The target is a type II toxin-antitoxin system RelE/ParE family toxin from Actinomycetes.

Target sequence: MTAEPRWIPEAVKDLQNGYDWYNKRKPGLGRQLAVDLYKTVDQALQNPLMPRKYKHPKLPAEPWIRKIQLRRFDEYGLFYTVFNGTFWIVAVAHAKRKPGYWIDRLDHLG

Starting minibinder sequence: SPTLLDKWQAFERENPDLMREYEEAARRGDSEKAVRVGIEILKKFFRENGYEELAKEPDSKLAELIKKMARIAGPNALLGVALYLVP

The predicted pose of the binder on its target:
């Protein structure tokens, strides 16, 4: 495991879009989403194999994908993997989105 | 009106040498320099983009946040601090 996680660019946009959406609803909520997400990333970094593998018919056998649901903003899931020794954040996906809409992002690992 | 992200992207385009200085210090593990340059970046960004109150945050608080965020957001640490602090 490398010392520094990597974020797929679309995953950065996932967070930024969520941040903007919640701040429009109520000032300060975007910050709370970001804090919740970063605590969740920290949890995944400490025990990356603890969650079960996420299953979807379009997922390749490798690399595996694992999911952690955010604690407070629990309609969001953090999707991540380890690829060639690097921890990658693949998606920060809202549950109302089509399951697995982010799978093609795996083509951009590495 | 520009979003926080739009402002950050513009800041990066307008301050490439400063961003590179941070990135190089972080990459080589020079924590003290990375934190010093990171604080300079954040304060300049806040002052230039209407976040004057945040530009007044104590250096020690910004340093702590930069160090914590580096372990979580990796190369996006400074953006992560901005996302954390901006209401």
């Amino acid at each position: 495991m490398t010392a520094e996680p990597r974020w797929i660019p679309e995953a950065v946009k996932d967070l930024q879009n969520g941040y903007d959406w919640y701040n429009k609803r109520k000032p300060g909520l975007g910050r709370q989403l970001a804090v919740d997400l970063y605590k969740t990333v920290d949890q995944a970094l400490q025990n990356p194999l603890m969650p079960r593998k996420y299953k979807h018919p379009k997922l390749p056998a490798e690399p595996w994908i694992r999911k952690i649901q955010l604690r407070r903003f629990d309609e969001y899931g953090l999707f991540y993997t380890v690829f060639n020794g690097t921890f990658w954040i693949v998606a920060v996906a809202h549950a109302k989105r089509k399951p697995g809409y982010w799978i093609d992002r795996l083509d951009h690992l590495g | 009106s520009p979003t926080l992200l739009d402002k950050w992207q513009a800041f990066e385009r307008e301050n490439p040498d400063l961003m590179r200085e941070y990135e190089e210090a972080a990459r080589r593990g020079d924590s003290e320099k990375a934190v010093r340059v990171g604080i300079e970046i954040l304060k300049k960004f806040f002052r230039e983009n209407g976040y004057e109150e945040l530009a007044k945050e104590p250096d020690s608080k910004l340093a702590e946040l930069i160090k914590k965020m580096a372990r979580i957001a990796g190369p996006n640490a400074l953006l992560g601090v901005a996302l954390y602090l901006v209401p």

All structures and outcomes here are computed predictions, and none has been measured in an experiment.

Problem. Lys68, in the binder's fifth helix, makes no steady contact with the target. What does the mutation Lys68Tyr do?

Solution. Predicted binding is about the same, so the starting design remains the current lead. The new ring only grazes target Tyr38 and Asp42, probably burying too little surface to matter.

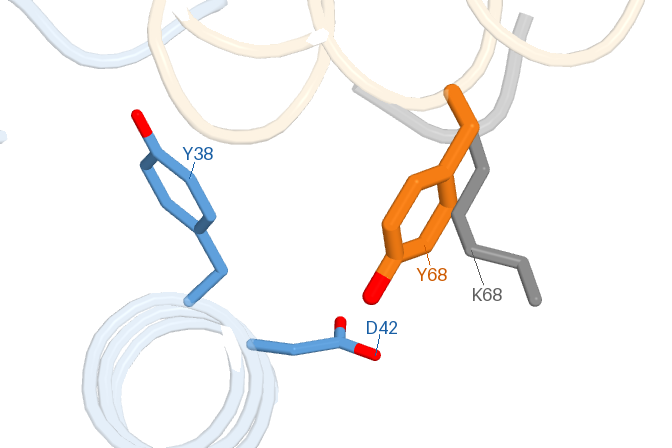
Lys68Tyr, with the old side chain in gray, the new one in orange, and target Tyr38 and Asp42 in blue. Only one of the repeated predictions is pictured each time, with dashes for its possible hydrogen bonds; the text follows the consensus of the predictions, so the two can differ.

Problem. In the same helix, binder Arg71 lightly touches target Pro5 and Leu45. How does Arg71Tyr fare?

Solution. It is computed to be unfavorable and is set aside. The binder cannot be placed reliably, so no contacts explain the loss. One possibility is that a positive charge is useful near target Asp42.

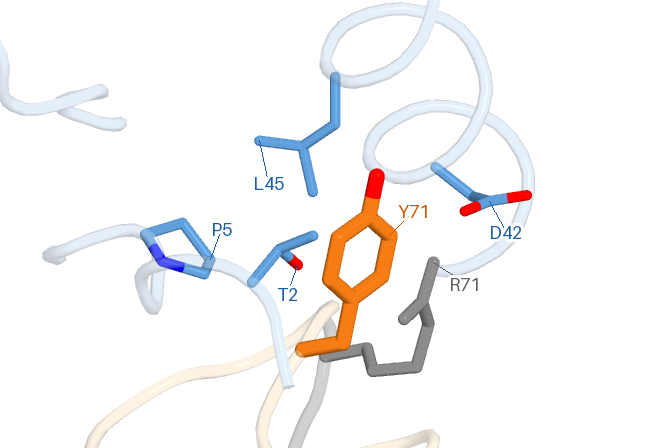
Arg71Tyr beside target Pro5, Asp42 and Leu45.

Problem. Binder loop residue Asn76 brushes target Trp7 and Val12, and Leu79, in the binder's sixth helix, brushes target Val12 and Gln16. The binder's last residue, Pro87, has a backbone hydrogen bond with target Asn23. What follows from Asn76Tyr/Leu79Val/Pro87Asn?

Solution. The result is a large predicted loss, and the current lead stays. The bound arrangement is uncertain. A bulkier loop, a poorer helix former or a floppier tail could each contribute.

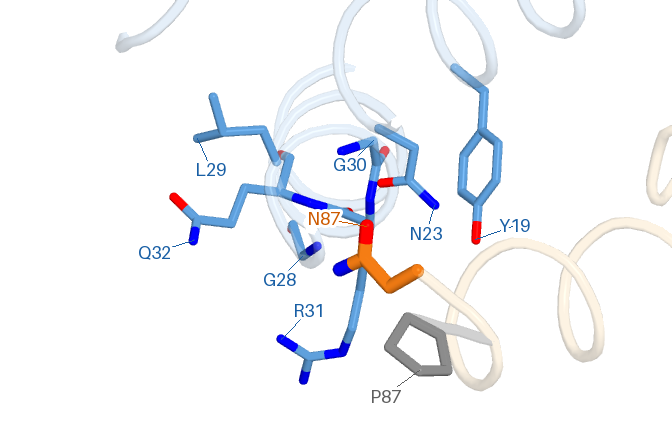
Pro87Asn laid onto the earlier design's pose, near target Tyr19, Asn23, Gly28 and Arg31.

Problem. Gly80, in the binder's sixth helix, just reaches target Tyr38. What is the effect of Gly80Pro?

Solution. The mutation is predicted to weaken binding and is dropped. No dependable complex emerges. Proline lacks the backbone amide hydrogen that a helix uses, so it may distort this segment.

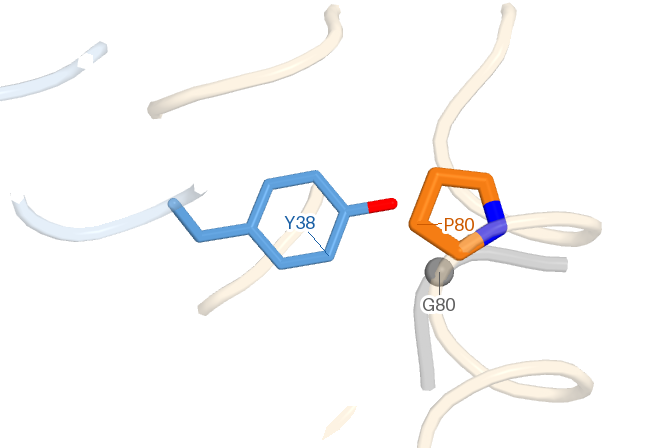
Gly80Pro next to target Tyr38.

Problem. Ile72, in the binder's fifth helix, rests against target Tyr38, Val41 and Asp42. What happens when Ile72Val shortens it by one carbon?

Solution. This is a predicted gain, and the design becomes the current lead. Val72 keeps the same packing partners and adds a backbone hydrogen bond with target Trp7. The smaller branched side chain may let the helix settle closer while still covering the hydrophobic patch.

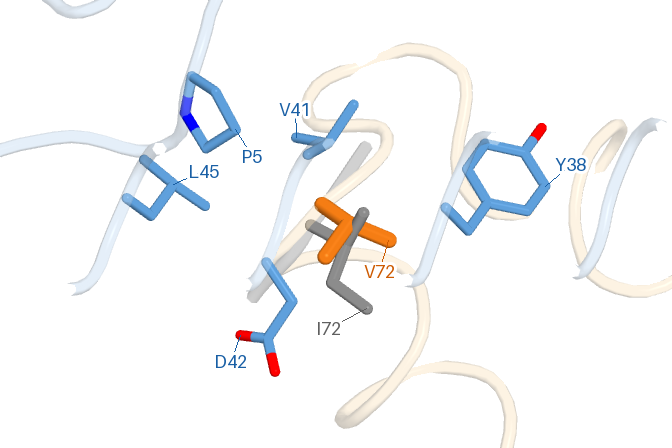
Ile72Val among target Pro5, Tyr38, Val41, Asp42 and Leu45.

Problem. Leu5, in the binder's first helix, lies against target Gln16 and Asp20. Binder Met69, in the fifth helix, contacts target Tyr38, and binder Leu79 skims target Val12 and Gln16. How does Leu5Met/Met69Phe/Leu79Tyr compare with the current lead?

Solution. It is expected to be a weaker binder and is not kept. Met5 retains target Gln16 but loses target Asp20, Phe69 still meets target Tyr38, and Tyr79 only grazes target Gln16. Binder Pro75 gains packing with target Glu4. The larger rings seem to add little, but no single mutation can be blamed.

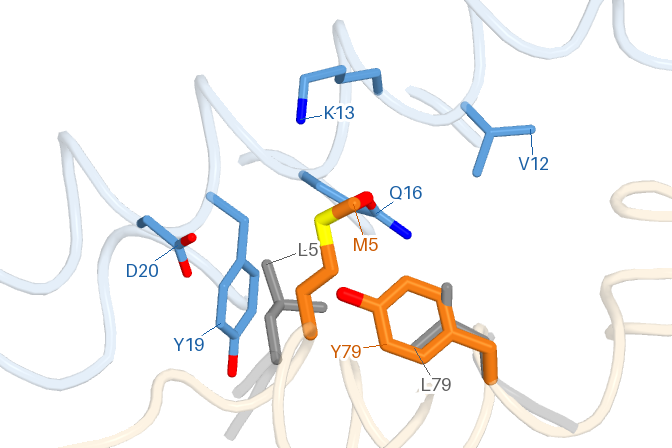
Leu5Met/Leu79Tyr with target Val12, Lys13, Gln16, Tyr19 and Asp20.

Problem. Ala70, in the binder's fifth helix, makes glancing contact with target Glu4 and Pro5. What does Ala70Arg do?

Solution. It is predicted to strengthen binding greatly, and Arg70 joins Val72 in the current lead. The arginine lies along target Glu4 and forms a salt bridge with it. Its length and positive charge probably engage an acidic loop residue that alanine could hardly reach.

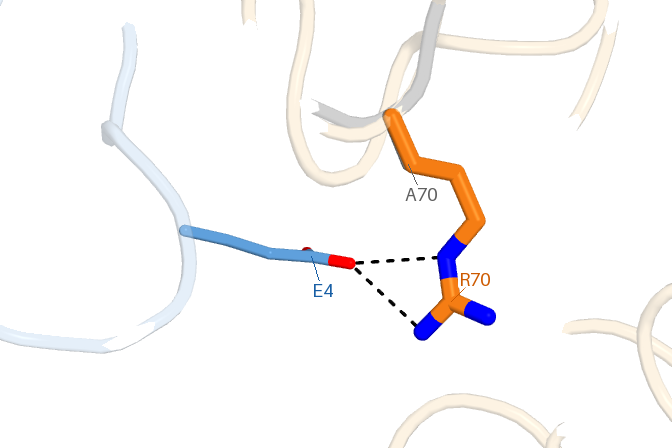
Ala70Arg beside target Glu4.

Problem. Binder Glu14, in the first helix, has no lasting target contact, and binder Arg70 pairs with target Glu4. Leu83, in the binder's sixth helix, sits against target Leu15 and Tyr19. What comes of Glu14Lys/Arg70Ala/Leu83Asn?

Solution. The design is computed to be strongly unfavorable and is discarded. Its position on the target is unresolved. It undoes the previous gain and puts a polar amide on a hydrophobic patch, both plausible costs, while the role of Glu14Lys is unknown.

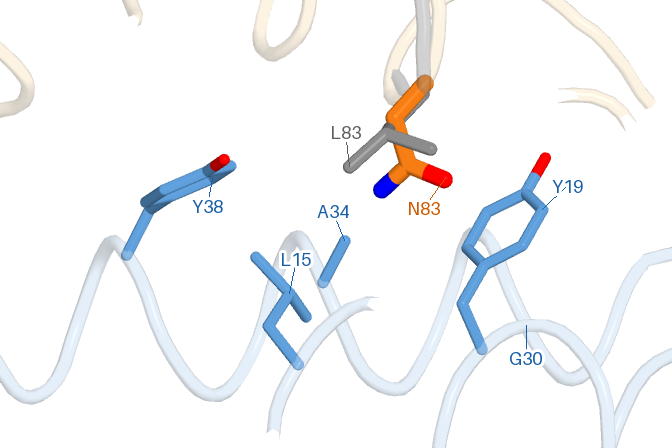
Leu83Asn laid onto the earlier design's pose, near target Leu15, Tyr19, Ala34 and Tyr38.

Problem. Tyr84, in the binder's sixth helix, leans on target Val35 and has a backbone hydrogen bond with target Arg31. Binder Leu79 grazes target Val12 and Gln16, and binder Pro87 now only brushes target Asn23 and Gly28. How does Leu79Val/Tyr84Glu/Pro87Gly fare?

Solution. A much weaker binder is expected, so the current lead stands. There is no reliable complex to inspect. Glutamate would be a poor substitute for a ring against nonpolar target Val35, though the other mutations may share responsibility.

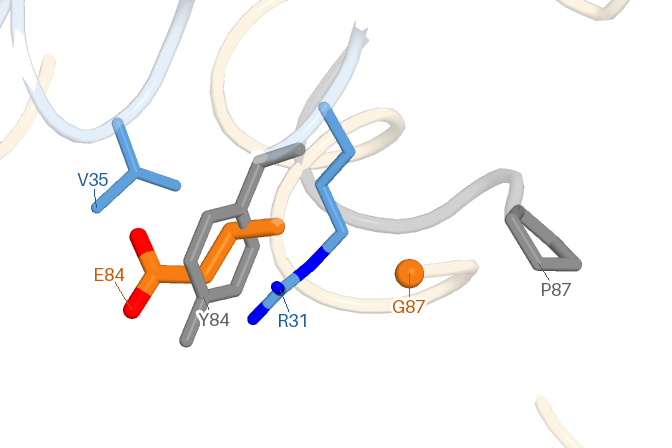
Tyr84Glu/Pro87Gly with target Arg31 and Val35.

Problem. In the binder's loop between the fifth and sixth helices, Gly74 lightly touches target Glu4 and Pro5, as Asn76 does target Trp7 and Val12. Binder Pro87 skims target Asn23 and Gly28. What does Gly74Tyr/Asn76His/Pro87Phe do?

Solution. It brings a large predicted loss and is dropped. The binding geometry is unclear. The loop may need glycine's small size or flexibility, but this design does not isolate that position.

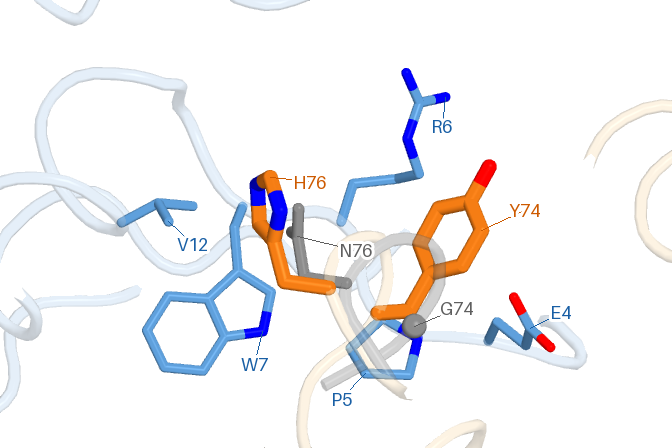
Gly74Tyr/Asn76His laid onto the earlier design's pose, by target Glu4, Pro5, Arg6, Trp7 and Val12.

Problem. Leu4, in the binder's first helix, contacts target Tyr19. Binder Leu83 covers target Leu15 and Tyr19, and binder Pro87 just reaches target Asn23 and Gly28. What happens when Leu4Tyr/Leu83Phe/Pro87Tyr makes all three aromatic?

Solution. Binding is predicted to weaken sharply, leaving the current lead in place. Tyr87 packs against target Tyr19 and Asn23 and hydrogen bonds with target Asp20 and Asn23, while binder Tyr84 gains packing with target Arg31. However, Tyr4 leaves target Tyr19 and merely grazes target Gln16, Phe83 trades target Leu15 for Gln16, and binder Thr3 loses target Asp20. New contacts at the tail apparently cannot repay the lost hydrophobic packing.

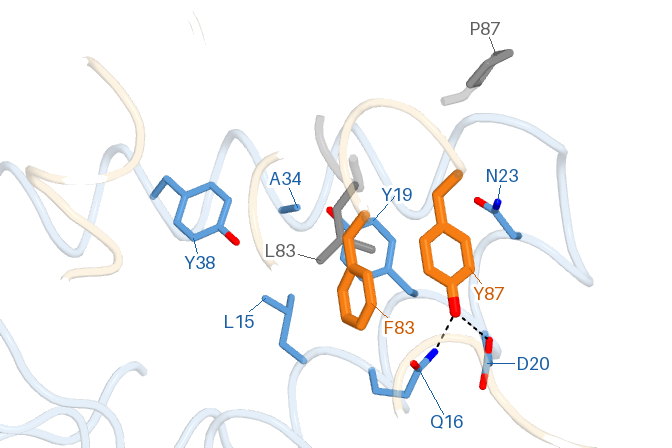
Leu83Phe/Pro87Tyr with target Leu15, Gln16, Tyr19, Asp20 and Asn23.

Problem. Ala73, at the end of the binder's fifth helix, nestles against target Tyr38. What is the effect of Ala73Gly?

Solution. The mutation is computed to be highly unfavorable and is not kept. Gly73 makes a backbone hydrogen bond with target Trp7 but gives up the packing with target Tyr38. Binder Thr3 and Leu4 also lose their packing with target Asp20 and Tyr19, respectively. Removing the methyl group may loosen the helix and shift the whole binder.

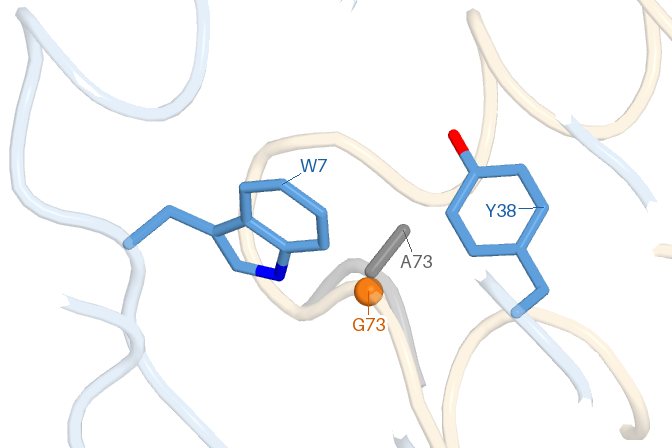
Ala73Gly near target Trp7 and Tyr38.

Problem. Binder Val72 fits against target Tyr38, Val41 and Asp42, with a backbone hydrogen bond to target Trp7. How does Val72Tyr fare?

Solution. This design is expected to be a far weaker binder, so valine stays. No trustworthy placement is found. With valine ahead of both isoleucine and tyrosine, the site probably has little spare room.

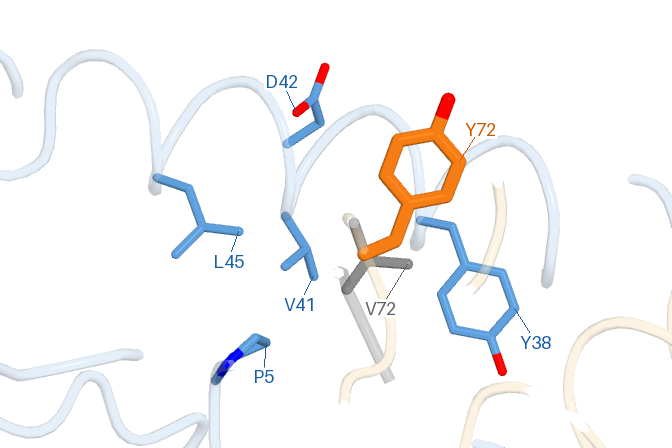
Val72Tyr among target Pro5, Tyr38, Val41, Asp42 and Leu45.

Problem. Binder Gly74 makes slight contact with target Glu4 and Pro5. What does Gly74Leu do on its own?

Solution. The predicted loss is large, and glycine is retained. The complex is too uncertain to interpret. Both designs that replace this glycine fare badly, suggesting that the loop needs its backbone freedom or has no space for a large side chain.

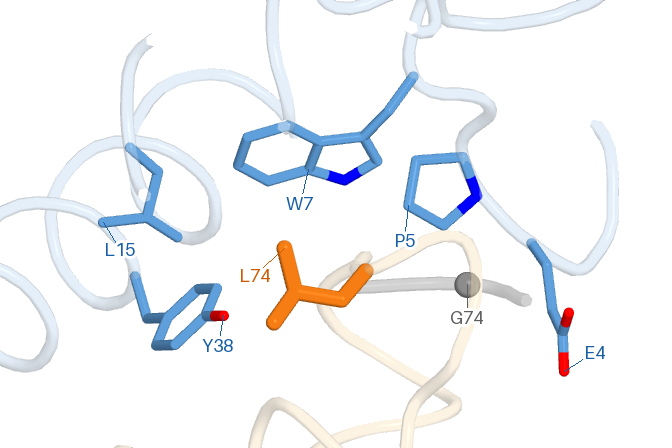
Gly74Leu laid onto the earlier design's pose, near target Glu4, Pro5, Trp7, Leu15 and Tyr38.

Problem. Binder Met69 and Val72 both contact target Tyr38, and Val72 also engages target Trp7, Val41 and Asp42. In the binder's tail, Val86 has a backbone hydrogen bond with target Tyr19. What follows from Met69Lys/Val72Ala/Val86Thr?

Solution. Together they are predicted to weaken binding greatly, and none is kept. No clear binding mode appears. Alanine may underfill the valine's site, and lysine may bring charge into nonpolar packing, but the effects cannot be separated.

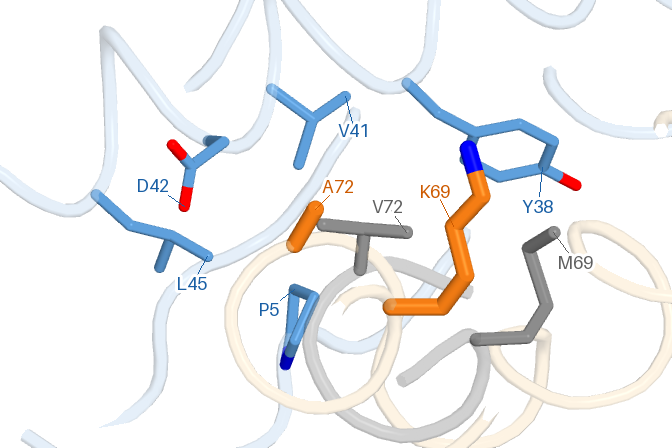
Met69Lys/Val72Ala with target Pro5, Tyr38, Val41, Asp42 and Leu45.

Problem. Binder Lys68 has no stable target partner, binder Met69 rests on target Tyr38, and binder Leu83 covers target Leu15 and Tyr19. How does Lys68Tyr/Met69Leu/Leu83Phe fare?

Solution. It is expected to be a much stronger binder and becomes the current lead. Tyr68 and Leu69 both press against target Tyr38, while Phe83 spans target Leu15, Gln16 and Tyr19. Binder Thr3 moves from target Asp20 to Gln16, binder Leu4 gains a backbone hydrogen bond with that glutamine, and binder Leu5 reaches target Val12. Binder Arg70 loses its salt bridge, and binder Ala73 its close packing with target Tyr38.

Broader hydrophobic coverage plausibly outweighs those losses. Credit belongs to the combination, since Lys68Tyr alone was neutral in the starting design and Leu83Phe appeared earlier in a large predicted loss.

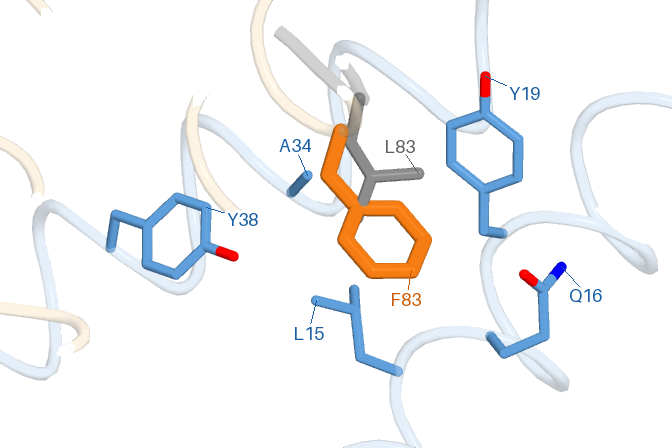
Leu83Phe with target Leu15, Gln16, Tyr19, Ala34 and Tyr38.

Problem. Binder Ala73 now only brushes target Pro5, Trp7 and Tyr38. What does Ala73Ser do?

Solution. It is computed to be roughly neutral, and alanine stays. Serine makes the same light contacts. Given the glycine result, a small side chain seems useful here, with no evident benefit from a hydroxyl.

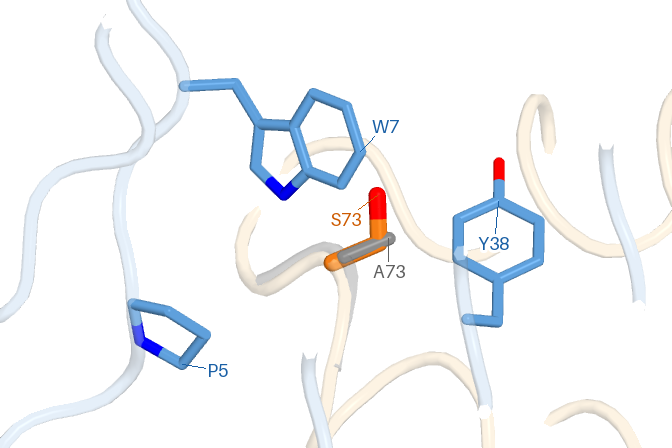
Ala73Ser near target Pro5, Trp7 and Tyr38.

Problem. Binder Leu69 lies against target Tyr38. What is the effect of Leu69Ile?

Solution. Predicted binding is essentially unchanged, so the current lead keeps leucine. Isoleucine also packs against target Tyr38, suggesting that either isomer serves. Binder Arg70 regains its salt bridge with target Glu4, without a net gain.

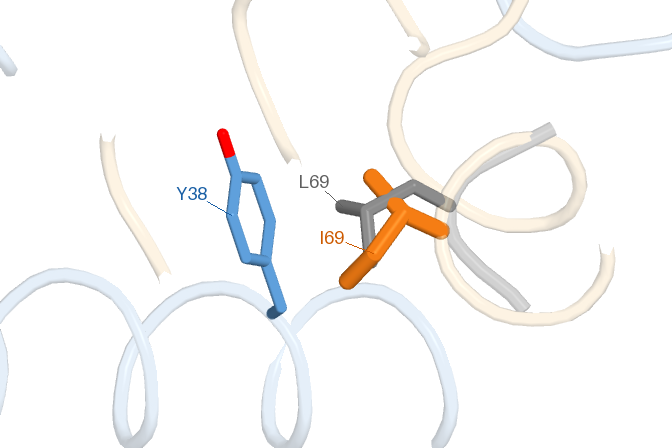
Leu69Ile beside target Tyr38.

The best design overall carries Lys68Tyr/Met69Leu/Ala70Arg/Ile72Val/Leu83Phe. Its interface is confidently modelled, and it is predicted to bind far more strongly than the starting design.

Final sequence: SPTLLDKWQAFERENPDLMREYEEAARRGDSEKAVRVGIEILKKFFRENGYEELAKEPDSKLAELIKYLRRVAGPNALLGVAFYLVP

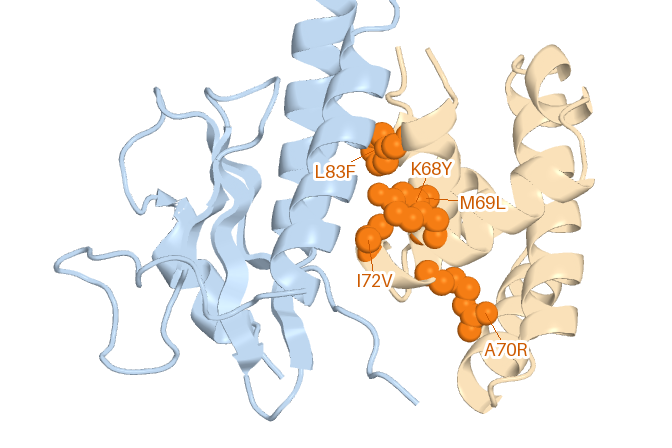
The whole final complex, with the target in pale blue, the binder in pale orange, and side chains that differ from the start as orange spheres.

The predictions favor a binder that covers two patches on the target's helices. Around target Tyr38 and Val41, they favor a compact valine at binder position 72 and leucine or isoleucine at 69, accompanied by tyrosine at 68. Along target Val12, Leu15, Gln16 and Tyr19, they favor hydrophobic binder residues: Leu4, Leu5 and, in combination with the changes at 68 and 69, Phe83. Binder Tyr84 covers target Val35, and backbone hydrogen bonds link the binder to target Trp7, Gln16 and Tyr19.

Arginine is favored at binder positions 70 and 71, near target Glu4 and Asp42, although only Arg71 forms a salt bridge in the final model. The predictions argue against bulk at binder positions 72 and 74, glycine at 73 and proline at 80. Polar replacements at 69, 83 and 84, and changes to binder Pro87, also look risky, though that evidence comes only from designs with several mutations.